The target is the antitoxin Xre/MbcA/ParS-like toxin-binding domain-containing protein from Pseudomonadota.

Target sequence: MTKKSELELRIDELQILAIETFGTKTMADAWLHKENFALGATPISMAESESSLEEVKKVLSAISYGGVV

Starting nanobody: EVQLLESGGGLVQPGGSLRLSCAASGFTFGNLLTSWVRQAPGKGPEWVSGIIIANDAIYYARSVKGRFTISRDNSKNTLYLQMNSLRAEDTAVYYCARFPLRFFVTNNIDSALYRGQGTLVTVSS

Co-folded model of the target and the binder:
């Protein structure tokens, strides 16, 4: 029996969004596992709930929104 | 030559409130994280809260979330920090500063455009 938990689904979504934001898995993984001052946690740990995942997605959006700055 | 002038600090008892102001001139447009940073005596600087002017996205450090509120007025020349439920550990000089958005990537507090002299908040009985 093969299934993913809700946690695993949120982690997958976050990894996809981070890769889209940073351009490579290597850079995305580095960011996901480093403590982030604006979040007060490592980004990957915030996949543990839907509300905390939304906070991380806001930060990723802010990074993407700035673009070429 | 952005000029940042913090005000509103003072002595307050634990559990009290203060509202800090940062008057700014020469605001640059774009995707800067306009922030409050604090430095307690003998400690390194700590990022507290920030707002991205372009879209009004608001962020808080875990240590202040739920107690502090960042805002700006309609003229967009002044940044505020409403501090409620103050604790002794909130004692610090508070500065307003602007960060490039790579701060979300780097956590580099030394990358701030830091312009003011700060305003002292003392929380003591």
């Amino acid at each position: 029996m093969t299934k993913k938990s809700e946690l695993e689904l949120r982690i997958d979504e976050l990894q996809i969004l981070a890769i889209e934001t940073f351009g490579t898995k290597t850079m995305a993984d580095a960011w996901l596992h480093k403590e982030n001052f604006a979040l007060g946690a490592t980004p990957i740990s915030m996949a543990e709930s839907e509300s905390s995942l939304e906070e991380v997605k806001k930060v990723l959006s802010a990074i993407s929104y700035g673009g070429v700055v | 030559e952005v000029q940042l002038l913090e005000s509103g600090g003072g002595l307050v008892q634990p559990g009290g409130s203060l509202r800090l102001s940062c008057a700014a001139s020469g605001f640059t447009f774009g995707n800067l994280l306009t922030s409050w940073v604090r430095q307690a005596p003998g400690k390194g600087p700590e990022w507290v809260s920030g707002i991205i002017i372009a879209n009004d996205a608001i962020y808080y450090a875990r240590s202040v979330k739920g107690r502090f509120t960042i805002s700006r007025d309609n003229s967009k020349n002044t940044l505020y920090l409403q501090m409620n439920s103050l604790r002794a550990e909130d004692t610090a000089v508070y500065y307003c500063a602007r960060f490039p958005l790579r701060f979300f990537v780097t956590n580099n507090i030394d990358s701030a455009l830091y312009r003011g002299q700060g305003t002292l908040v003392t929380v003591s009985s």

All structures and binding effects described here are computed predictions, not laboratory measurements.

## Mutant 1: L101E

The binder's L101, in CDR3, grazes target A62 and G66. Is L101E an improvement over the starting design?

Prediction: No, it's a step backward. No reliable binding pose emerges, perhaps because this uncharged stretch of helix offers a carboxylate no partner.

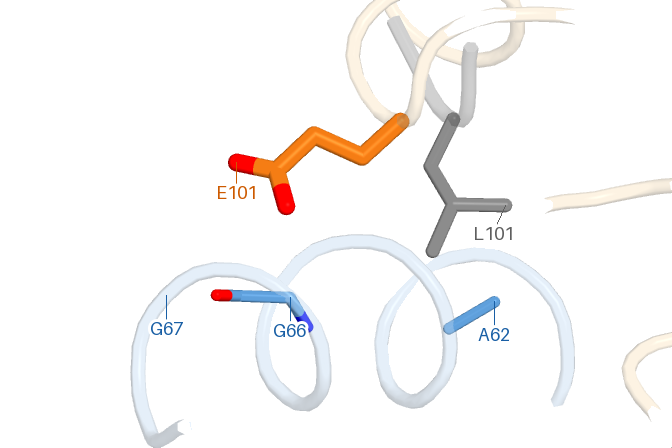
L101E near target A62, G66 and G67, with the old side chain gray, the new one orange and target residues blue. Only one of the repeated predictions is pictured each time, with dashes for its possible hydrogen bonds; only those that persist from model to model count as bonds in the text.

## Mutant 2: F104Y

In CDR3, F104 rests against target A38, V59, A62 and I63, while its backbone hydrogen-bonds to W31 and N36. Does F104Y outperform the starting design?

Prediction: No, it underperforms. The binder's placement becomes uncertain; tyrosine's hydroxyl is probably costly to bury among nonpolar side chains.

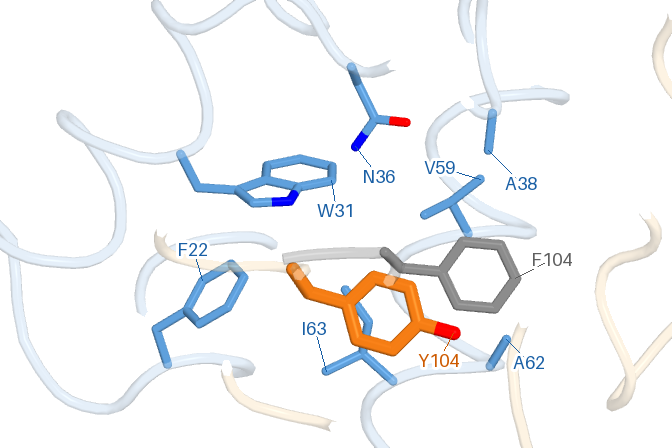
F104Y among target W31, N36, A38, V59, A62 and I63.

## Mutant 3: F104L/N107D

Along the loop from F104, N107 hydrogen-bonds to the target backbone at E35 and F37 and lies against N36 and F37. Is F104L/N107D deleterious to binding?

Prediction: Yes, deleterious. The model finds no convincing complex, and this pair alone cannot tell us which swap is responsible.

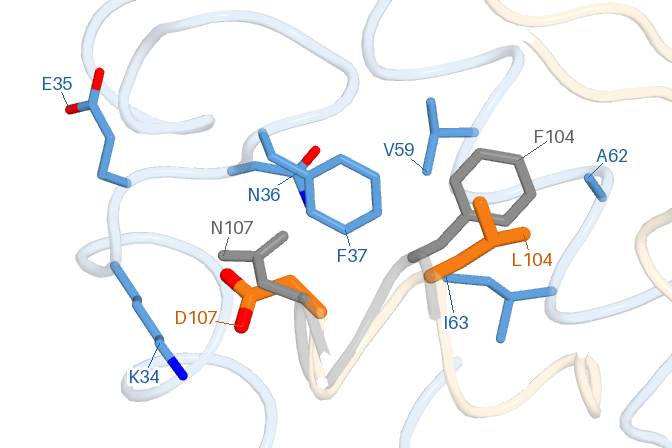
F104L/N107D with target E35, N36, F37, V59 and I63.

## Mutant 4: F103Y/F104L

The binder's F103 leans on target F37, while its neighbor F104 meets the nonpolar helix face. What's the likely effect of F103Y/F104L?

Prediction: Likely a loss in binding. With no trustworthy pose, we cannot separate the added hydroxyl at 103 from the lost ring at 104.

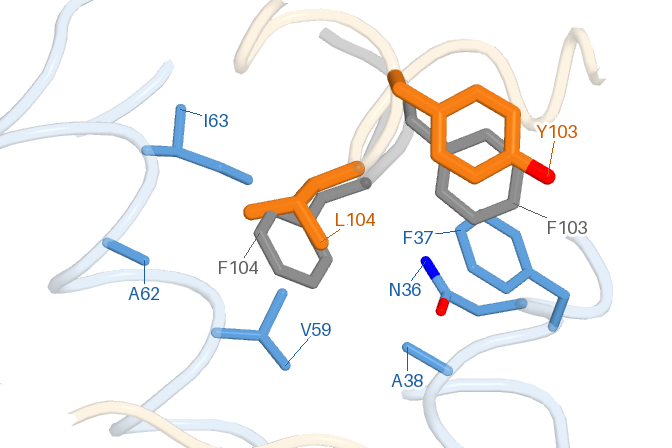
F103Y/F104L with target F37, A38, V59 and I63.

## Mutant 5: A54Y/N107W

In CDR2, A54 touches target Y65, while CDR3's N107 holds the target loop at E35 and F37. Does A54Y/N107W bind more tightly than the starting design?

Prediction: No, binding is weaker. The pose is unresolved. Either large ring could crowd the interface, and tryptophan cannot reproduce asparagine's amide hydrogen bonds.

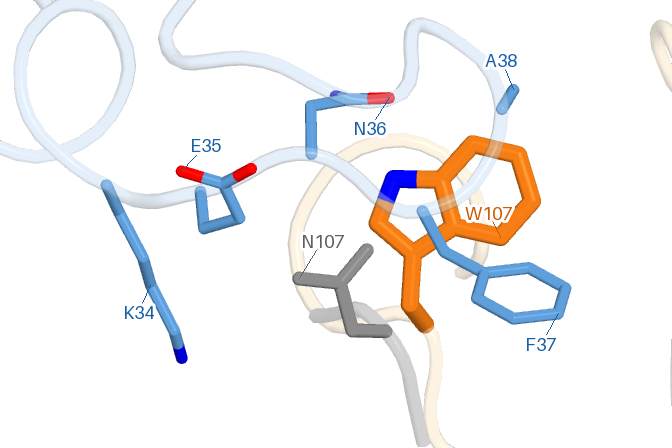
The N107W swap beside target residues K34 through A38.

## Mutant 6: F103H

Return to the aromatic contact between binder F103 and target F37. Does F103H make the association less stable?

Prediction: Yes, it becomes less stable, so the starting sequence remains our working design. No clear pose forms; the smaller, more polar histidine is plausibly a poorer partner for F37.

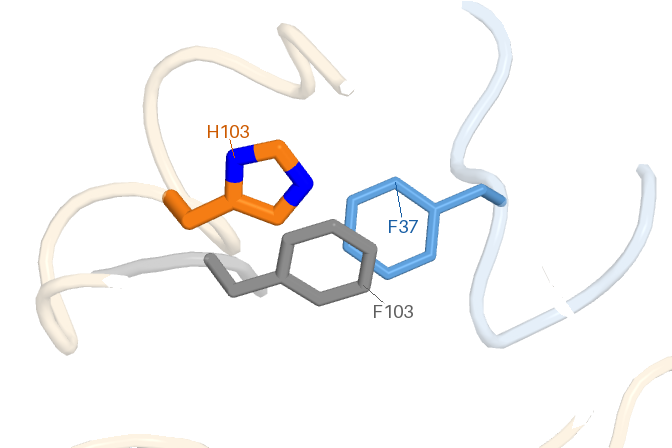
F103H beside target F37.

## Mutant 7: F104L

Recall that binder F104 sits against target A38, V59, A62 and I63. Is F104L alone an improvement over the working design?

Prediction: Yes, an improvement, and it is carried forward. Leucine keeps the I63 contact and the backbone bond to N36. Binder Y59 gains target A38, R62 forms a salt bridge with target E35, and V105's backbone takes over the bond to target W31. Binder N31 and T106 lose their holds on Y65 and K34, respectively.

A smaller hydrophobic side chain may let the binder settle better. This also implicates N107D and F103Y in the earlier paired losses.

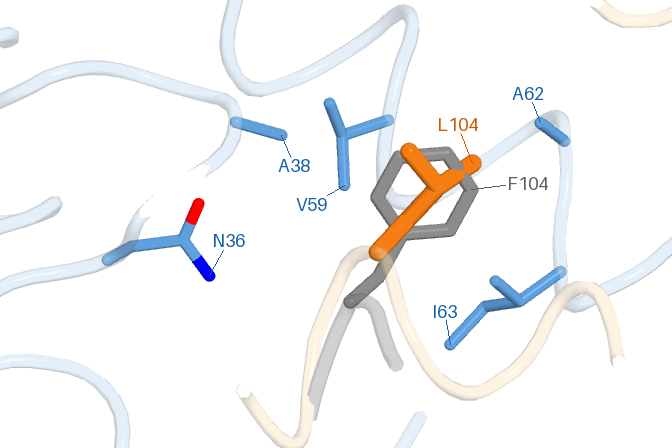
F104L against target N36, A38, V59, A62 and I63.

## Mutant 8: P100T

P100, in CDR3, has no lasting contact with the target. Is it correct to say that P100T outperforms the working design?

Prediction: Correct, and the swap is kept. Threonine makes no steady contact either, but binder L101 now meets target A62, R102 bonds to the backbone of target V68, and L104 reclaims the W31 bond from V105. Removing proline's constraint may help the loop fit.

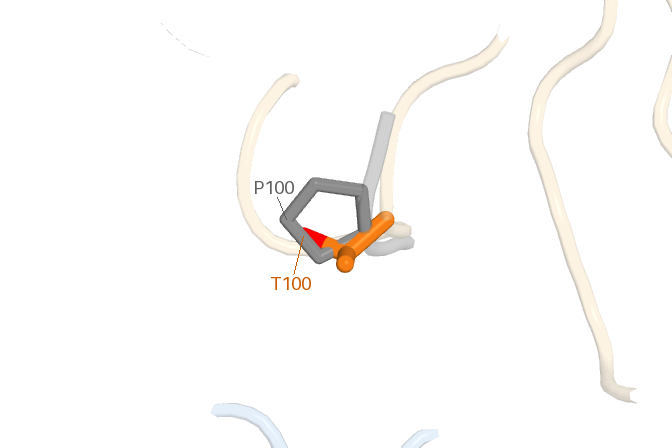
P100T, with no target residue close enough to draw.

## Mutant 9: T34E/N107D

The binder's T34, in CDR1, lacks a steady target partner, whereas N107 bonds to the backbone of target E35 and F37. Is T34E/N107D deleterious?

Prediction: Yes, severely. No dependable pose remains. Aspartate lacks asparagine's side-chain hydrogen-bond donor, which could explain both losses involving N107D, though T34E may contribute here.

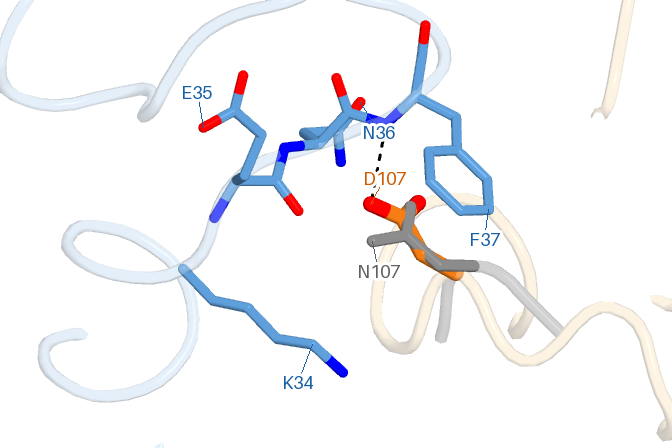
The N107D swap beside target K34, E35, N36 and F37.

## Mutant 10: T34D/I109P

CDR3's I109 lies against target F37, while binder T34 has no regular contact. What's the likely effect of T34D/I109P?

Prediction: Likely a large loss in binding. The binder cannot be placed with confidence. Proline may distort CDR3, but the two swaps are not separated here.

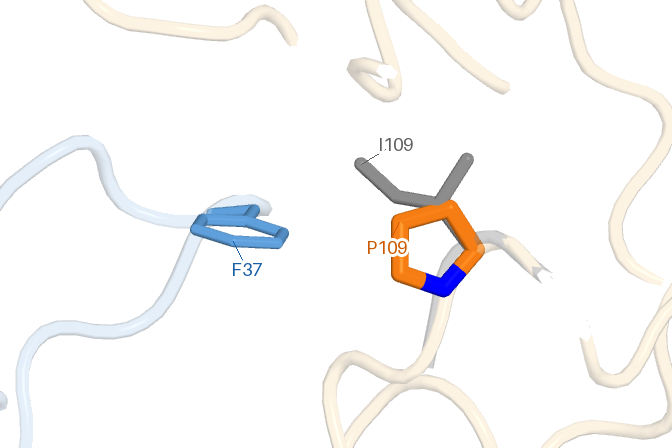
The I109P swap beside target F37.

## Mutant 11: R102W

R102, in CDR3, touches target V68 and hydrogen-bonds to its backbone. Does R102W bind more tightly than the working design?

Prediction: No, binding is weaker. Tryptophan finds no persistent contact, suggesting that arginine's long, flexible reach and hydrogen-bond donors suit the target's tail.

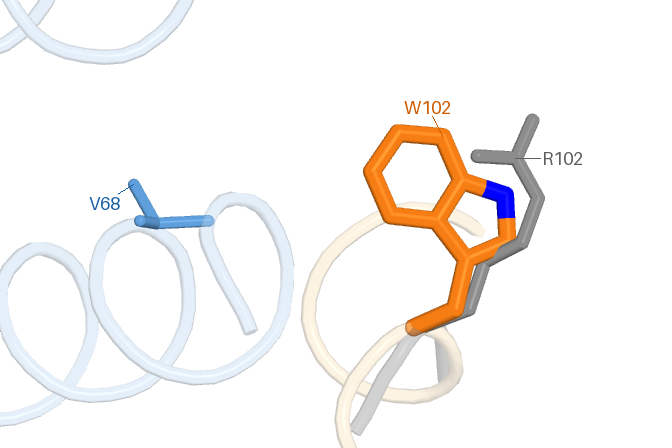
R102W near target V68.

## Mutant 12: A57D/I58T

Neither A57 nor I58, both in CDR2, consistently touches the target. Does A57D/I58T make the association less stable?

Prediction: No, it becomes more stable, and both swaps join the working design. D57 brushes target K58, while T58 gains no partner. Charge attraction to the lysine is plausible, although neither swap is tested alone.

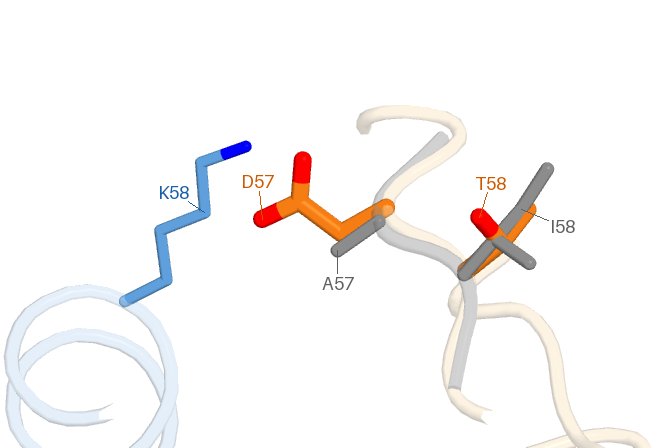
A57D/I58T near target K58.

## Mutant 13: I52W

CDR2's I52 only just reaches target A62. Is I52W an improvement over the working design?

Prediction: No, it's a large step backward. Tryptophan presses against target A62 and Y65, and binder Y59 gains target K58. These added contacts do not explain the loss; strain from the bulky ring is one possibility.

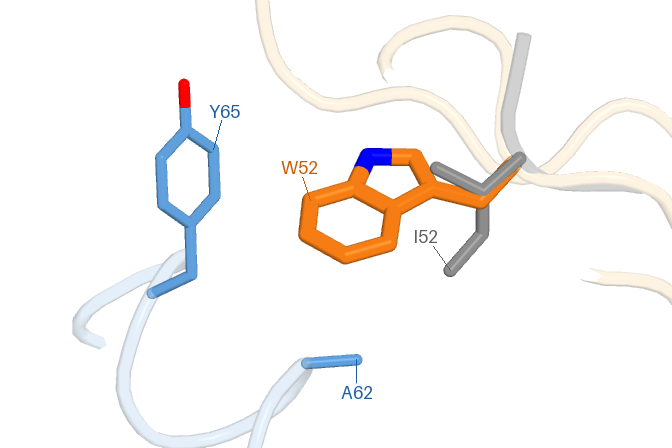
I52W beside target A62 and Y65.

## Mutant 14: T34D/I109P

With A57D/I58T now in place, binder I109 still meets target F37 and T34 still lacks a partner. Does T34D/I109P outperform this working design?

Prediction: No, it underperforms badly. This time P109 visibly retains F37, D34 has no steady contact, and binder Y59 gains target K58. The contacts offer no explanation, though proline's restricted backbone might.

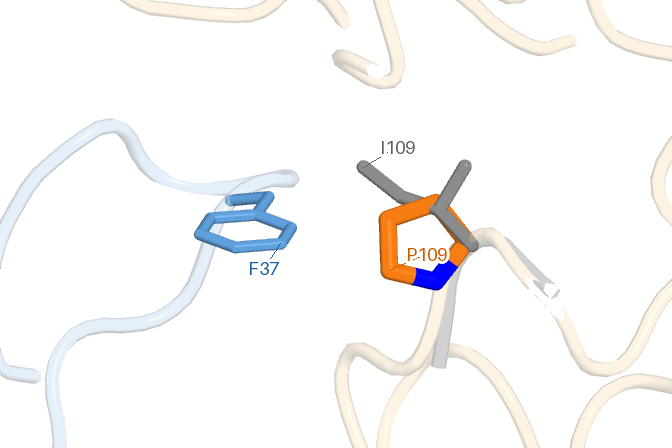
The I109P swap next to target F37.

## Mutant 15: L104Y

The binder's L104 now nestles against target V59 and I63, with backbone bonds to W31 and N36. Is L104Y deleterious to binding?

Prediction: Yes, strongly. As with the earlier tyrosine here, no reliable pose emerges. Both its bulk and its hydroxyl probably suit this nonpolar site poorly.

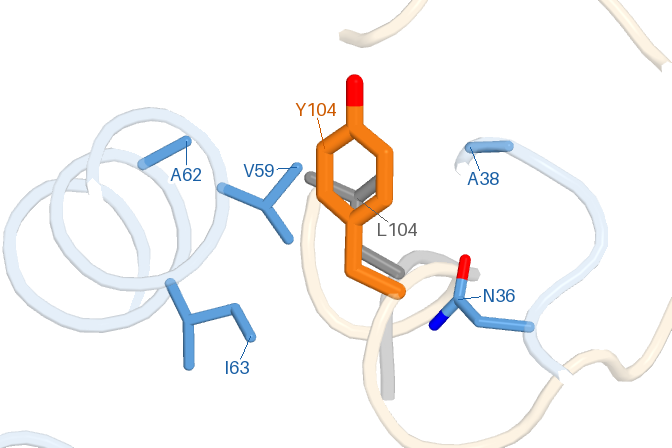
L104Y among target N36, A38, V59, A62 and I63.

## Mutant 16: N107M

Binder N107 still touches target F37 and bonds to the backbone of E35 and F37. What's the likely effect of N107M?

Prediction: Likely a large loss in binding. The complex becomes uncertain. Methionine cannot replace the amide's hydrogen bonds, and this single swap is our clearest evidence that asparagine matters.

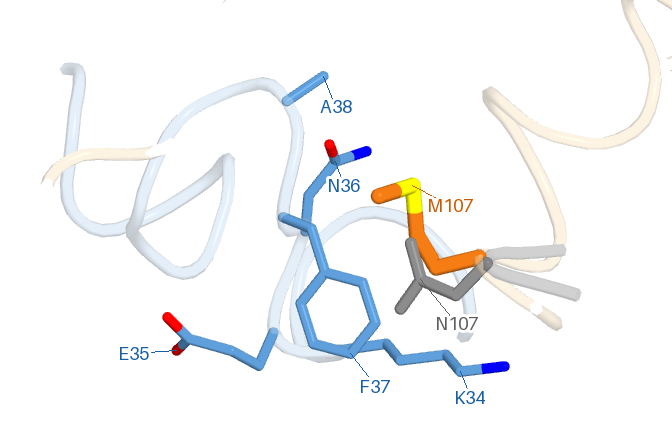
N107M beside target residues K34 through A38.

## Mutant 17: T100P

CDR3's T100 makes no sustained target contact. Does the reversion T100P bind more tightly than the working design?

Prediction: No, binding is weaker. Proline makes none either, again suggesting that this position acts through loop shape.

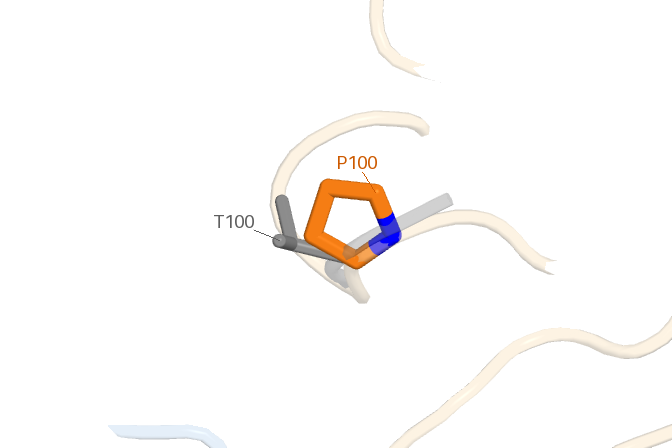
T100P, with no target residue near enough to show.

## Mutant 18: T34D/I109V

Consider again binder T34, without a target partner, and I109, against target F37. Does T34D/I109V make the association less stable?

Prediction: No, it becomes more stable, and both swaps are kept. V109 retains F37, and D34 has no steady contact. Binder Y59 gains target K58, but it does so in losing mutants too. Only position 109 differs from mutant 14, so valine is favored over proline; which swap improves on the working design remains open.

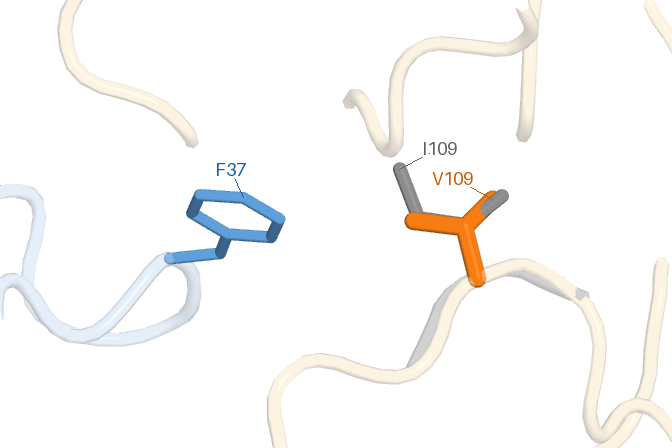
The I109V swap beside target F37.

## Mutant 19: T106Q

T106, in CDR3, lightly touches target K34. Is T106Q an improvement over the working design?

Prediction: No, it's a step backward, and threonine stays. Glutamine skims K34 just as lightly, so the contacts leave this loss unexplained.

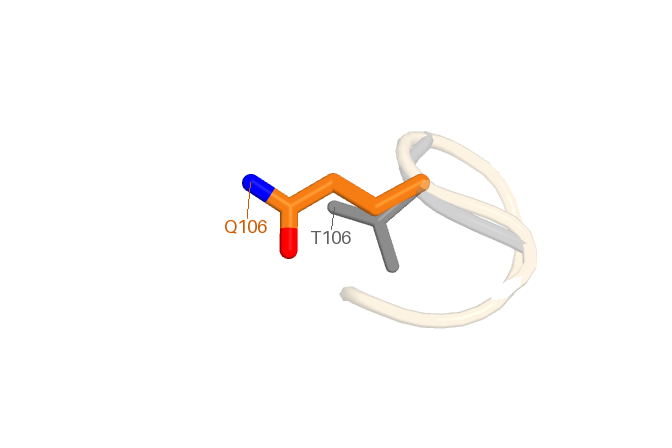
T106Q, with no target residue within drawing range.

## What the target wants

The best design is mutant 18, carrying T34D/A57D/I58T/P100T/F104L/I109V. It is predicted to bind far better than the start, with a confidently modelled interface.

Final sequence: EVQLLESGGGLVQPGGSLRLSCAASGFTFGNLLDSWVRQAPGKGPEWVSGIIIANDDTYYARSVKGRFTISRDNSKNTLYLQMNSLRAEDTAVYYCARFTLRFLVTNNVDSALYRGQGTLVTVSS

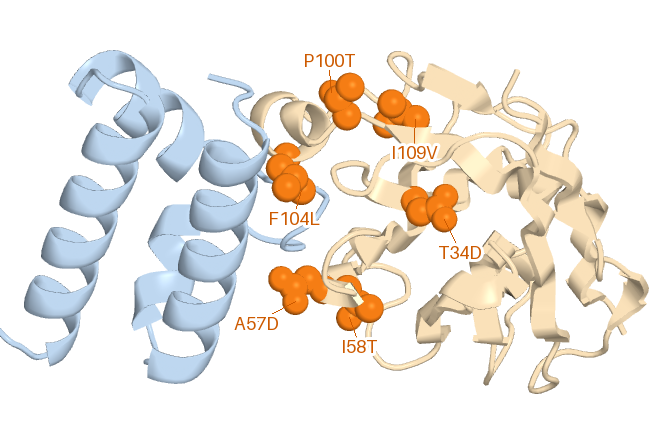
The final complex, with the target pale blue, the binder pale orange and side chains changed from the start as orange spheres.

The predictions favor a CDR3 that offers compact hydrophobic side chains to the target's helices: L104 against V59 and I63, and V105 against F22 and I63. Target F37 takes nonpolar partners in binder F103, V109 and W47. Hydrogen bonds to the target backbone favor asparagine at 107 and arginine at 102, while threonine at 100 seems to help indirectly.

Outside CDR3, binder Y59 covers target A38, K58 and V59, R62 pairs with target E35, and K65 bonds to the backbone of target L39, though none is varied. Binder D57 places a negative charge against target K58.

The predictions disfavor more polar rings at binder position 103, tyrosine at 104, glutamate at 101, glutamine at 106, tryptophan at 52 or 102, proline at 100 or 109, and every tested replacement of N107.